# Fitting a helical minibinder to a Kocuria HNH motif protein

A tryptophan on a target helix, offering its broad ring to a partner, is the landmark of this binding site. The target is the HNH endonuclease signature motif containing protein from Kocuria rhizophila, possibly just one domain of it.

Target sequence: MLERYREENLSRLAQVTTPDPWAQFMDCWTVWRLNESGYAQITPAHALEKVYAHHMSYALFVGGYPQGRQIHHRCHTRNCVNPAHLEALTPKQHHARTRSKPTGKALPSFLNSDGCRMAAEFARTHGLPFSPTTIHRLELTAA

Starting minibinder, 76 residues: NEELLEEFFREFDKAHRKYNDAKAKLMIRKQKGKDDEKTEKLRKEIEKLREEMQEIIKKYAKKLGMSEEEFKKKIQ

Folding the sequences together gives this model.
Amino acid sequence: MLERYREENLSRLAQVTTPDPWAQFMDCWTVWRLNESGYAQITPAHALEKVYAHHMSYALFVGGYPQGRQIHHRCHTRNCVNPAHLEALTPKQHHARTRSKPTGKALPSFLNSDGCRMAAEFARTHGLPFSPTTIHRLELTAA
Amino acid sequence: NEELLEEFFREFDKAHRKYNDAKAKLMIRKQKGKDDEKTEKLRKEIEKLREEMQEIIKKYAKKLGMSEEEFKKKIQ
Repeated sequence: MLERYREENLSRLAQVTTPDPWAQFMDCWTVWRLNESGYAQITPAHALEKVYAHHMSYALFVGGYPQGRQIHHRCHTRNCVNPAHLEALTPKQHHARTRSKPTGKALPSFLNSDGCRMAAEFARTHGLPFSPTTIHRLELTAA
Repeated sequence: NEELLEEFFREFDKAHRKYNDAKAKLMIRKQKGKDDEKTEKLRKEIEKLREEMQEIIKKYAKKLGMSEEEFKKKIQ
């Protein structure tokens, strides 16, 4: 579905993603079309229903969406769609992870993926910040 | 100077998260077509937080002995 219309879905994601100069401190890619809980929503190409924008980003860049898992924002920014900031977790893992410090550093598995290369190209093309190997300023602010 | 950078990020992150939260609330209200006193209060809060973030940048650039432009490059 999302992969079938990949280029149109990437274009739709780019159209709603705003370069926020303040988000550069963690490289968050912010989307300001929100539900009541502050999560970003987007309508995929040829779809009738909105989906979470970070779910679409995950599917397009990371691939796969294991059943029984939730997509967690490692950056703790609900409207972020930077795939380097996304992680699929079981509900138990997600609950434990909400107590961890926010980070902009990607999982090693993502850093070594074609998805990371595609995300870097997407970011370059659309003027988005992308430094997924950086142990961010958030580790310095976690005291 | 790493201690000062840690202080900067701690202080800036607090203001930045308040800014993002207020902006999210404003955008949700605008999506509903609400342009009332609460909406205007959010706009004022956002502007105040923007100014606060700018002042935090200025404060720590001065403490670190560099221009604001140079400091912004360092923290990106």

Every structure and outcome here is a computer prediction, unconfirmed by experiment.

At the start, binder helix 1 runs from target F25, past the landmark W22, to target W32, L34 and E36. Helix 2 also meets target W22, and helix 3 reaches target F25. All mutations are in the binder. Each mutant is built on the best design so far, the incumbent, and its mutations are carried forward only if it ranks higher.

## Around target W22 and F25

The mutant F12Y, K23M and M27G ranks lower than the starting design. In the incumbent's helix 1, F12 lies against target W22 and F25, while binder K23 and M27 rest on target W32. The mutant cannot be placed reliably, so its contacts are unknown. Glycine removes a side chain and tends to loosen helices, but that is only one possible cause.

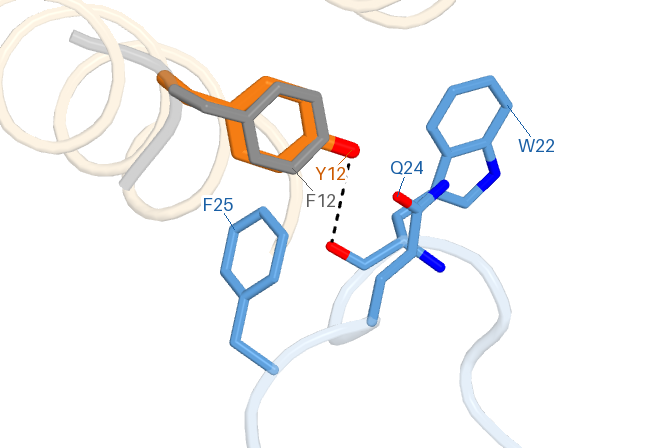
F12Y near target W22, Q24 and F25, with the old side chain gray, the new one orange and target residues blue. Dashes in these pictures mark polar contacts in a single prediction; the description keeps to bonds found in a majority of the models.

Together, E6D, F12L and M53F come out about level in the prediction. Binder position 6 has no lasting contact either way. The smaller L12 keeps target F25 but loses target W22, which position 53 on helix 2 still meets as phenylalanine. Binder F8 and I57 lose their contacts, while binder L5 finds target L140, so gains and losses may offset each other.

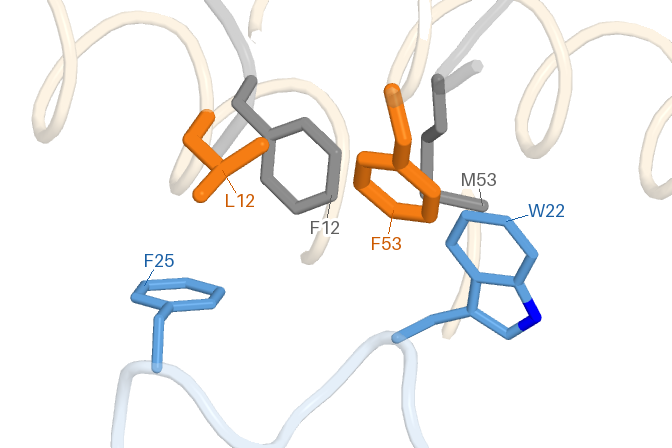
F12L and M53F beside target W22 and F25.

## The middle of helix 1

N20V leaves the ranking essentially unchanged. The binder's asparagine leans on target W32, whereas valine only grazes target W32, T77 and N79. On helix 2, R50 gains a contact with target W22 as binder I57 loses one. In this setting the amide appears dispensable.

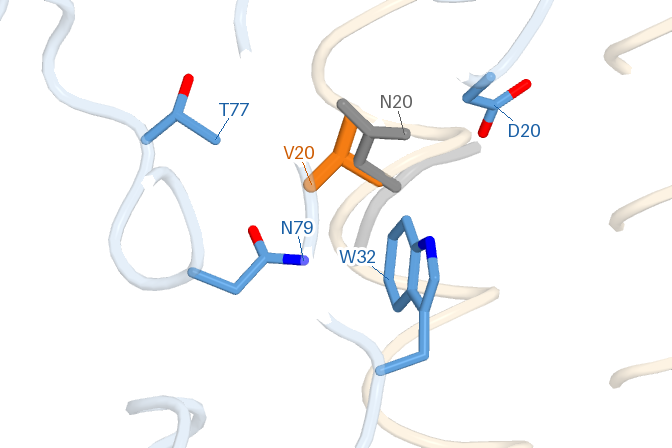
N20V among target D20, W32, T77 and N79.

R17F is predicted to impair binding. The binder's arginine donates a hydrogen bond to the backbone of target C75; phenylalanine cannot, and it finds no stable partner. The pose shifts, with binder F8 and I57 losing contact and binder R50 reaching target W22. The missing hydrogen bond is a plausible cause.

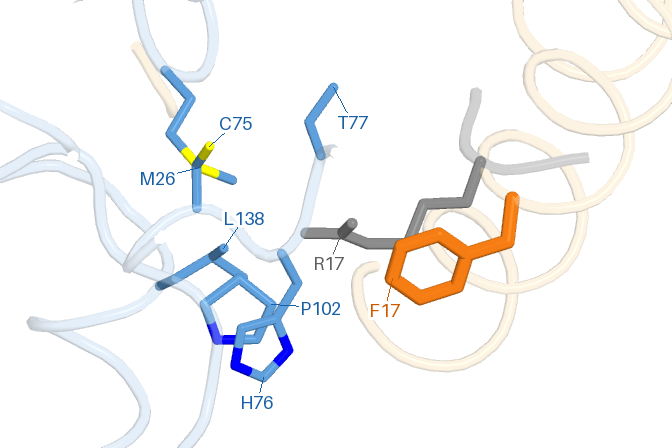
R17F with target C75, H76, T77 and P102.

D13R is computed to be favorable. The binder's aspartate makes no consistent contact, but arginine reaches target P102. Its longer side chain probably helps by laying methylene groups against the proline ring, a reminder that a charged residue can also supply packing surface. The D13R design becomes the incumbent.

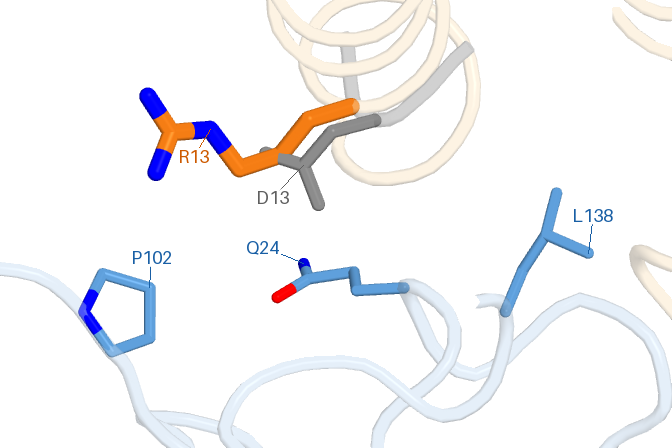
D13R with target Q24, P102 and L138.

## From the target's aromatic patch to its L34 loop

The combination F12V, Q31L and I57Q ranks far lower than the D13R design. V12 keeps target F25 but no longer reaches target W22. Binder Q31 meets target R33 and hydrogen-bonds to the backbone of target L34, which leucine merely brushes. On helix 2, position 57 trades a faint contact with target W22 for one with target F25, and the pose shifts. Weaker anchoring at both ends of the site may explain the drop, though no mutation is isolated.

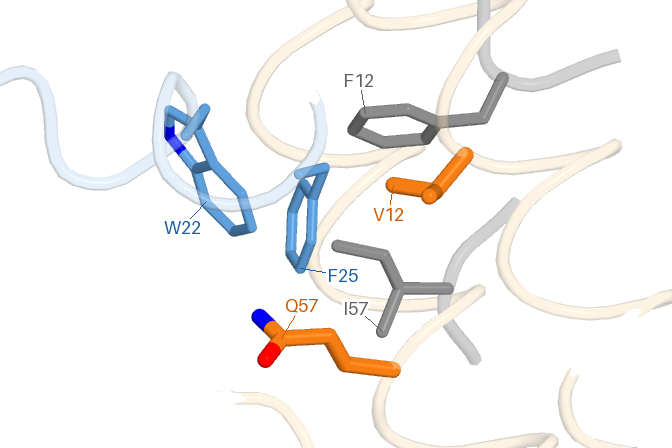
F12V and I57Q next to target W22 and F25.

With H16I, I28S and I75R, the mutant comes out far behind in the prediction. The incumbent's H16 sits against target W22 and hydrogen-bonds to its backbone and to target D20. Binder I28 covers target L34 and E36, and I75 on helix 3 meets target F25. Each mutation changes the chemistry of an existing contact, but without a dependable pose the damage cannot be traced.

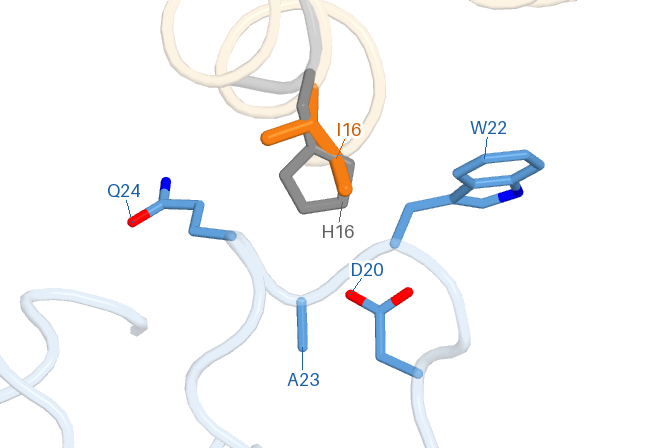
H16I, laid onto the earlier design's pose, with target D20, W22, A23 and Q24.

F8Y, K23R and A24E, all on helix 1, are jointly computed to be unfavorable. Position 8 leaves target F25 and only skims target Q24, while R23 retains target W32. E24 presses on target W32 and L34, which alanine scarcely reaches, and forms a salt bridge with target R78. The pose also shifts, so the added contacts may come at the expense of overall fit.

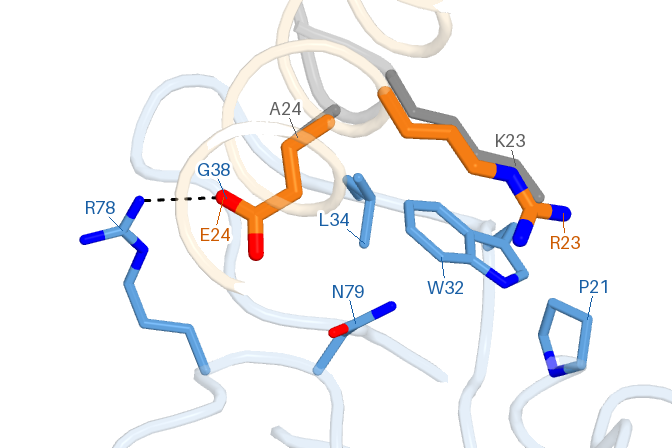
A24E and K23R near target W32, L34 and R78.

F8E ranks about the same as the incumbent. Glutamate gives up the ring's contact with target F25, and the binder shifts. Binder F9 and H16 lose contacts, while binder Y19 gains a hydrogen bond and K23 a salt bridge, both to target D20. These polar links may compensate for the lost packing.

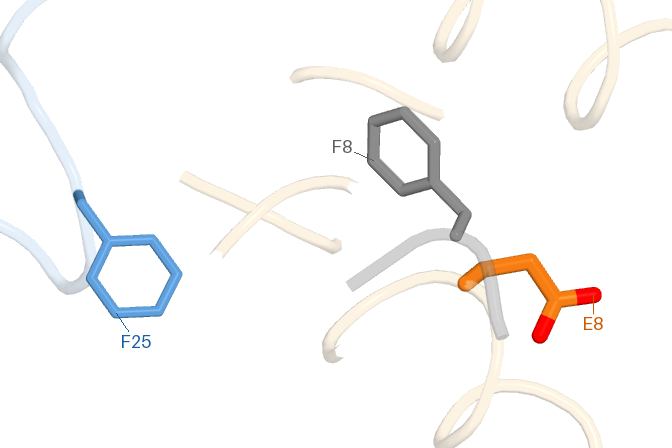
F8E beside target F25.

The set F8N, F9Y and I28S is predicted to impair binding severely. In the incumbent, both phenylalanines touch target F25, binder F9 also meets target L138, and binder I28 lies on target L34 and E36. No trustworthy pose emerges for the mutant. All three changes add polarity at packing positions, and I28S now appears in two large losses, though never alone.

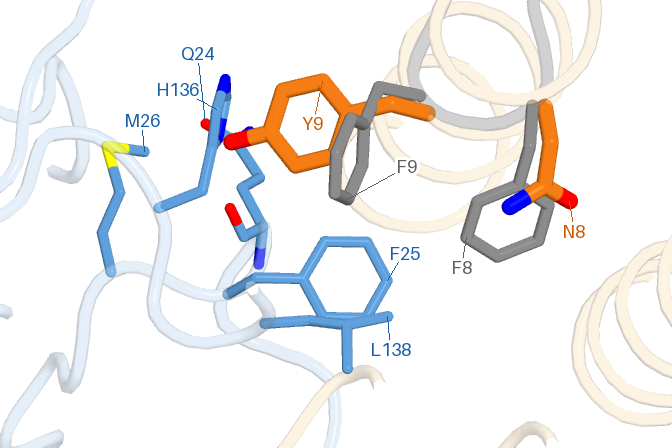
F9Y and F8N, laid onto the earlier design's pose, with target Q24, F25 and L138.

Combining F9L, Q31L and I57F gives a much lower rank. The original side chains meet target F25 and L138, target R33 and L34, and, faintly, target W22, respectively. The mutant's placement is too uncertain to read new contacts. Leucine cannot reproduce the side-chain hydrogen bond of binder Q31, making this recurring mutation a suspect, although either companion could contribute.

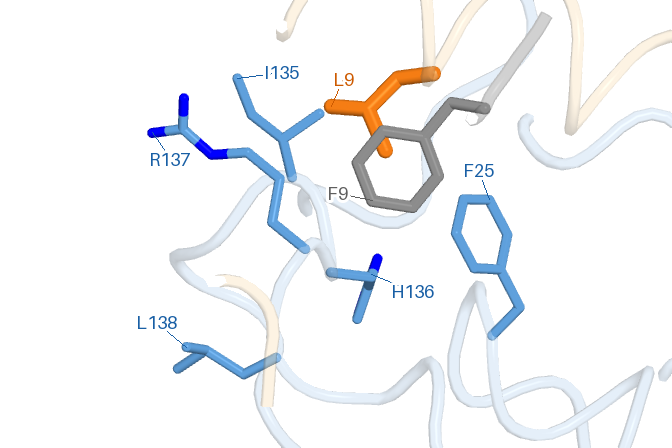
F9L with target F25, H136, R137 and L138.

K23M is computed to be roughly neutral. Methionine rests on target W32 as lysine does, suggesting that the ring needs a flexible hydrocarbon chain more than a charge. This points toward F12Y or M27G as the likelier source of the first mutant's loss.

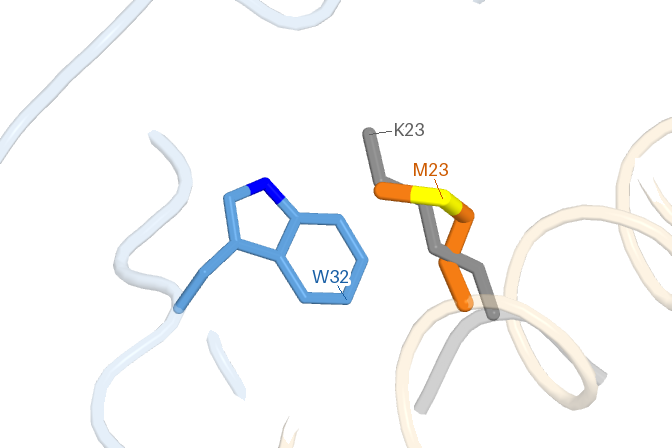
K23M beside target W32.

The mutant F9L, K23V and K74M falls behind in the prediction. L9 holds target F25 but loses target L138, and V23 still meets target W32. On helix 3, position 74 swaps a glancing contact with target L140 for one with target L138. Reduced reach at position 9 or valine's poorer fit to a helix could be responsible.

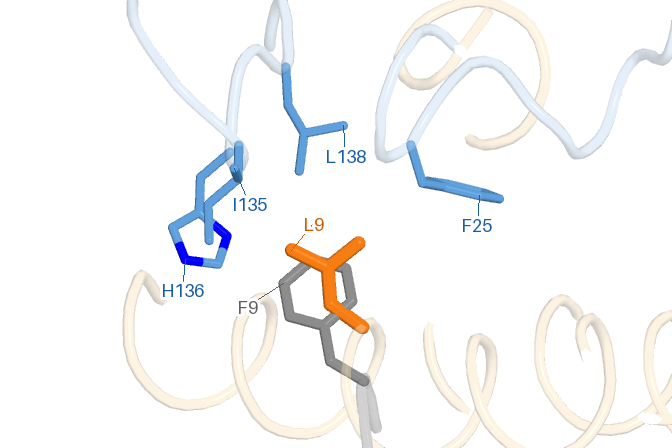
F9L near target F25, I135, H136 and L138.

I28L ranks lower than the incumbent. Both isomers sit against target L34 and E36, so the contacts do not explain the difference. Since the side chains differ mainly in where they branch, this loop may prefer the shape of isoleucine.

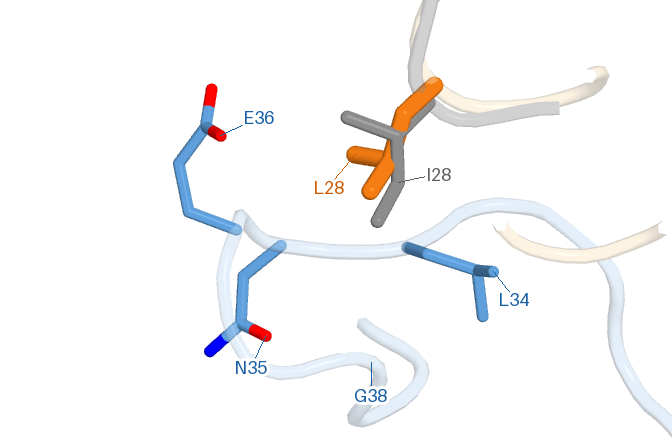
I28L with target L34, N35, E36 and G38.

## The rim near target Q24

Taken together, F8M, K32I and Q76R are predicted to leave binding about unchanged. M8 preserves the contact with target F25, while I32 forfeits lysine's salt bridge to target E36. At the binder's tail, position 76 exchanges a light touch on target R137 for equally light ones on target A23, Q24, H136 and L140. New contacts from helix 1 to target M26 and D20 may balance the lost bridge.

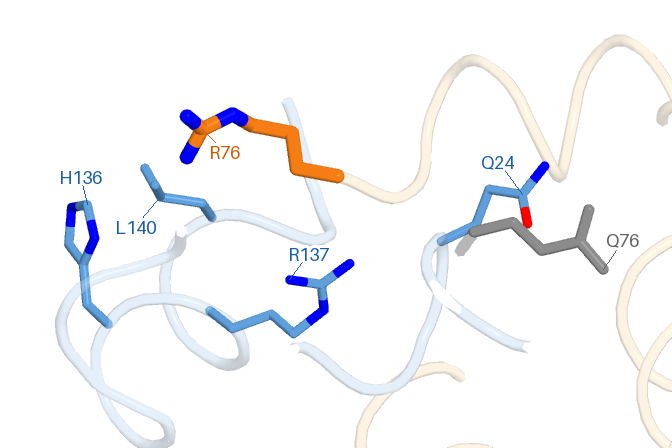
Q76R, with the old binder laid onto the new pose, near target Q24, H136, R137 and L140.

F8Y alone comes out about even in the prediction. Packing against target F25 gives way to a hydrogen bond with target Q24. Binder position 8 thus looks permissive, and the earlier loss involving F8Y more likely reflects K23R, A24E or the combination.

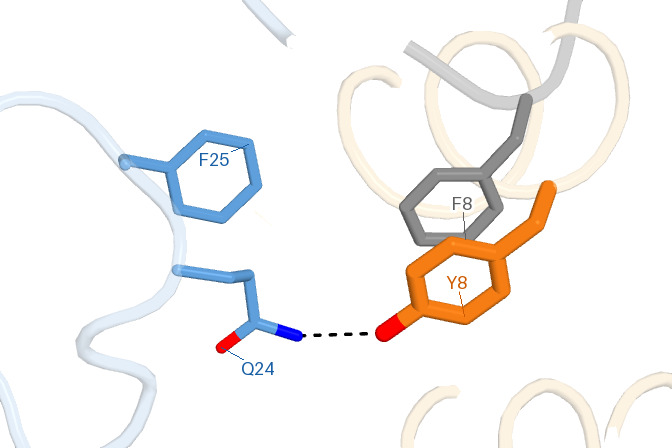
F8Y next to target Q24 and F25.

## Target M26 and the R137 helix

L5E, H16Y and K74L together are predicted to improve binding greatly. Y16 gives up histidine's hydrogen bonds but keeps target W22 and spreads across target A23, M26 and C28. E5 grazes target R137 and L138 from a previously unengaged position, and L74 drops lysine's faint contact with target L140.

The pose shifts: binder F12 and R13 gain target M26, binder Y19 hydrogen-bonds to target D20, and binder F9 leaves target F25. A larger ring covering a mostly nonpolar patch is an appealing explanation, but H16Y is not tested alone. All three mutations join D13R in the new incumbent.

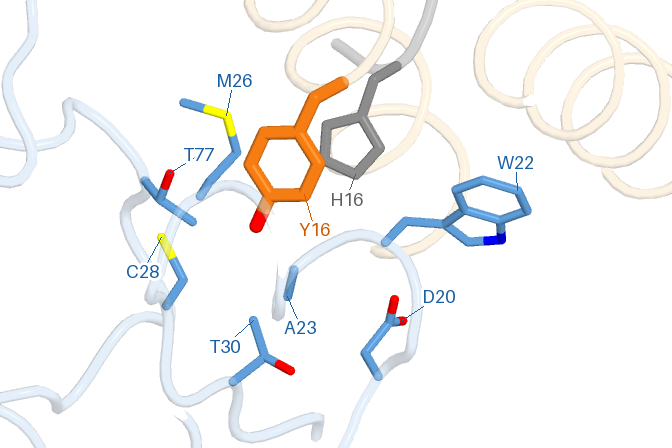
H16Y among target D20, W22, A23, M26 and C28.

F9W ranks about level with this incumbent. The binder's phenylalanine now lies against target R137, whereas tryptophan meets target H136, and binder E5 and F71 settle against target L138. The bigger ring seems to rearrange contacts at this edge without net benefit.

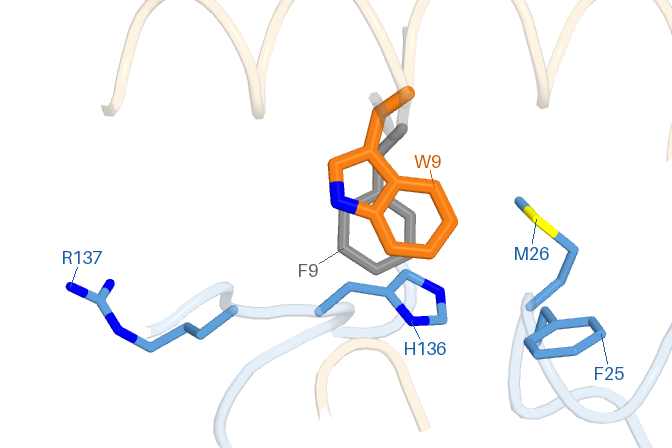
F9W with target F25, M26, H136 and R137.

The trio R13M, K23P and I75E is computed to be unfavorable. M13 keeps target M26 but loses target P102. P23 still meets target W32, without the salt bridge that the incumbent's lysine makes to target D20. E75 retains target F25 and adds a salt bridge to target R137. Elsewhere hydrogen bonds rearrange, and binder F12 and Y16 both leave target W22. Proline may distort helix 1, though its share of the loss is unknown.

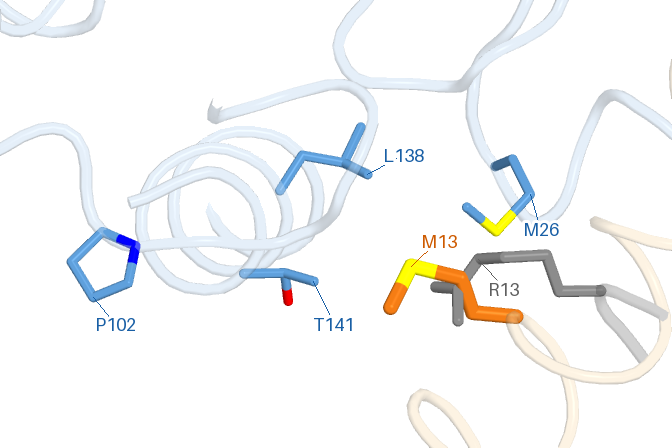
R13M near target M26, P102, L138 and T141.

## The interface as a whole

The best design carries L5E, D13R, H16Y and K74L. It ranks far higher than the start, and its interface is predicted with confidence.

Final sequence: NEELEEEFFREFRKAYRKYNDAKAKLMIRKQKGKDDEKTEKLRKEIEKLREEMQEIIKKYAKKLGMSEEEFKKLIQ

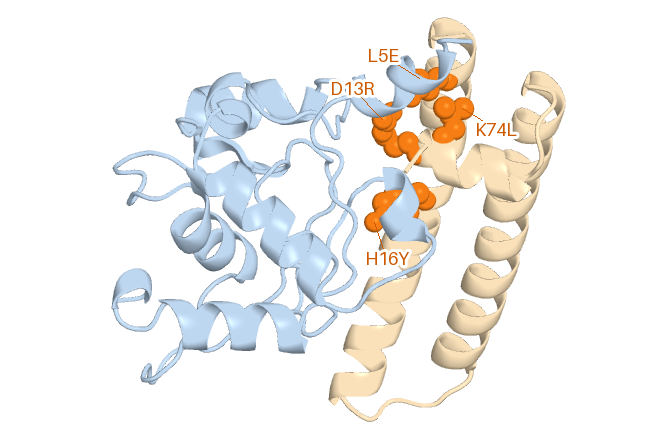
The final complex, with the target pale blue, the binder pale orange and side chains that differ from the start as orange spheres.

The predictions favor an aromatic center on binder helix 1, with F12, Y16 and Y19 around target W22 and the first two extending to target M26. Binder R50 and M53 also meet that tryptophan, while binder I57, K72, I75 and Q76 surround target F25. At binder position 13 they favor arginine reaching target P102, the only gain isolated to one mutation.

Farther along, the favored design lays the long chains of K23 and M27 on target W32, and isoleucine at position 28 on target L34 and E36. Polar links border this packing: binder Y19 and K23 to target D20, binder N20 to target N79, binder Q31 to the backbone of target L34, and binder K32 to target E36. Not all appear essential, since earlier incumbents tolerate N20V, K23M and a combination containing K32I. Binder position 8 accepts varied chemistry, and position 9 accepts tryptophan.

The clearest changes to avoid are phenylalanine in place of binder R17 and leucine in place of binder I28. On the weaker evidence of combined mutations, the predictions also disfavor valine at binder position 12, leucine at 9 or 31, serine at 28, and glycine or proline within helix 1.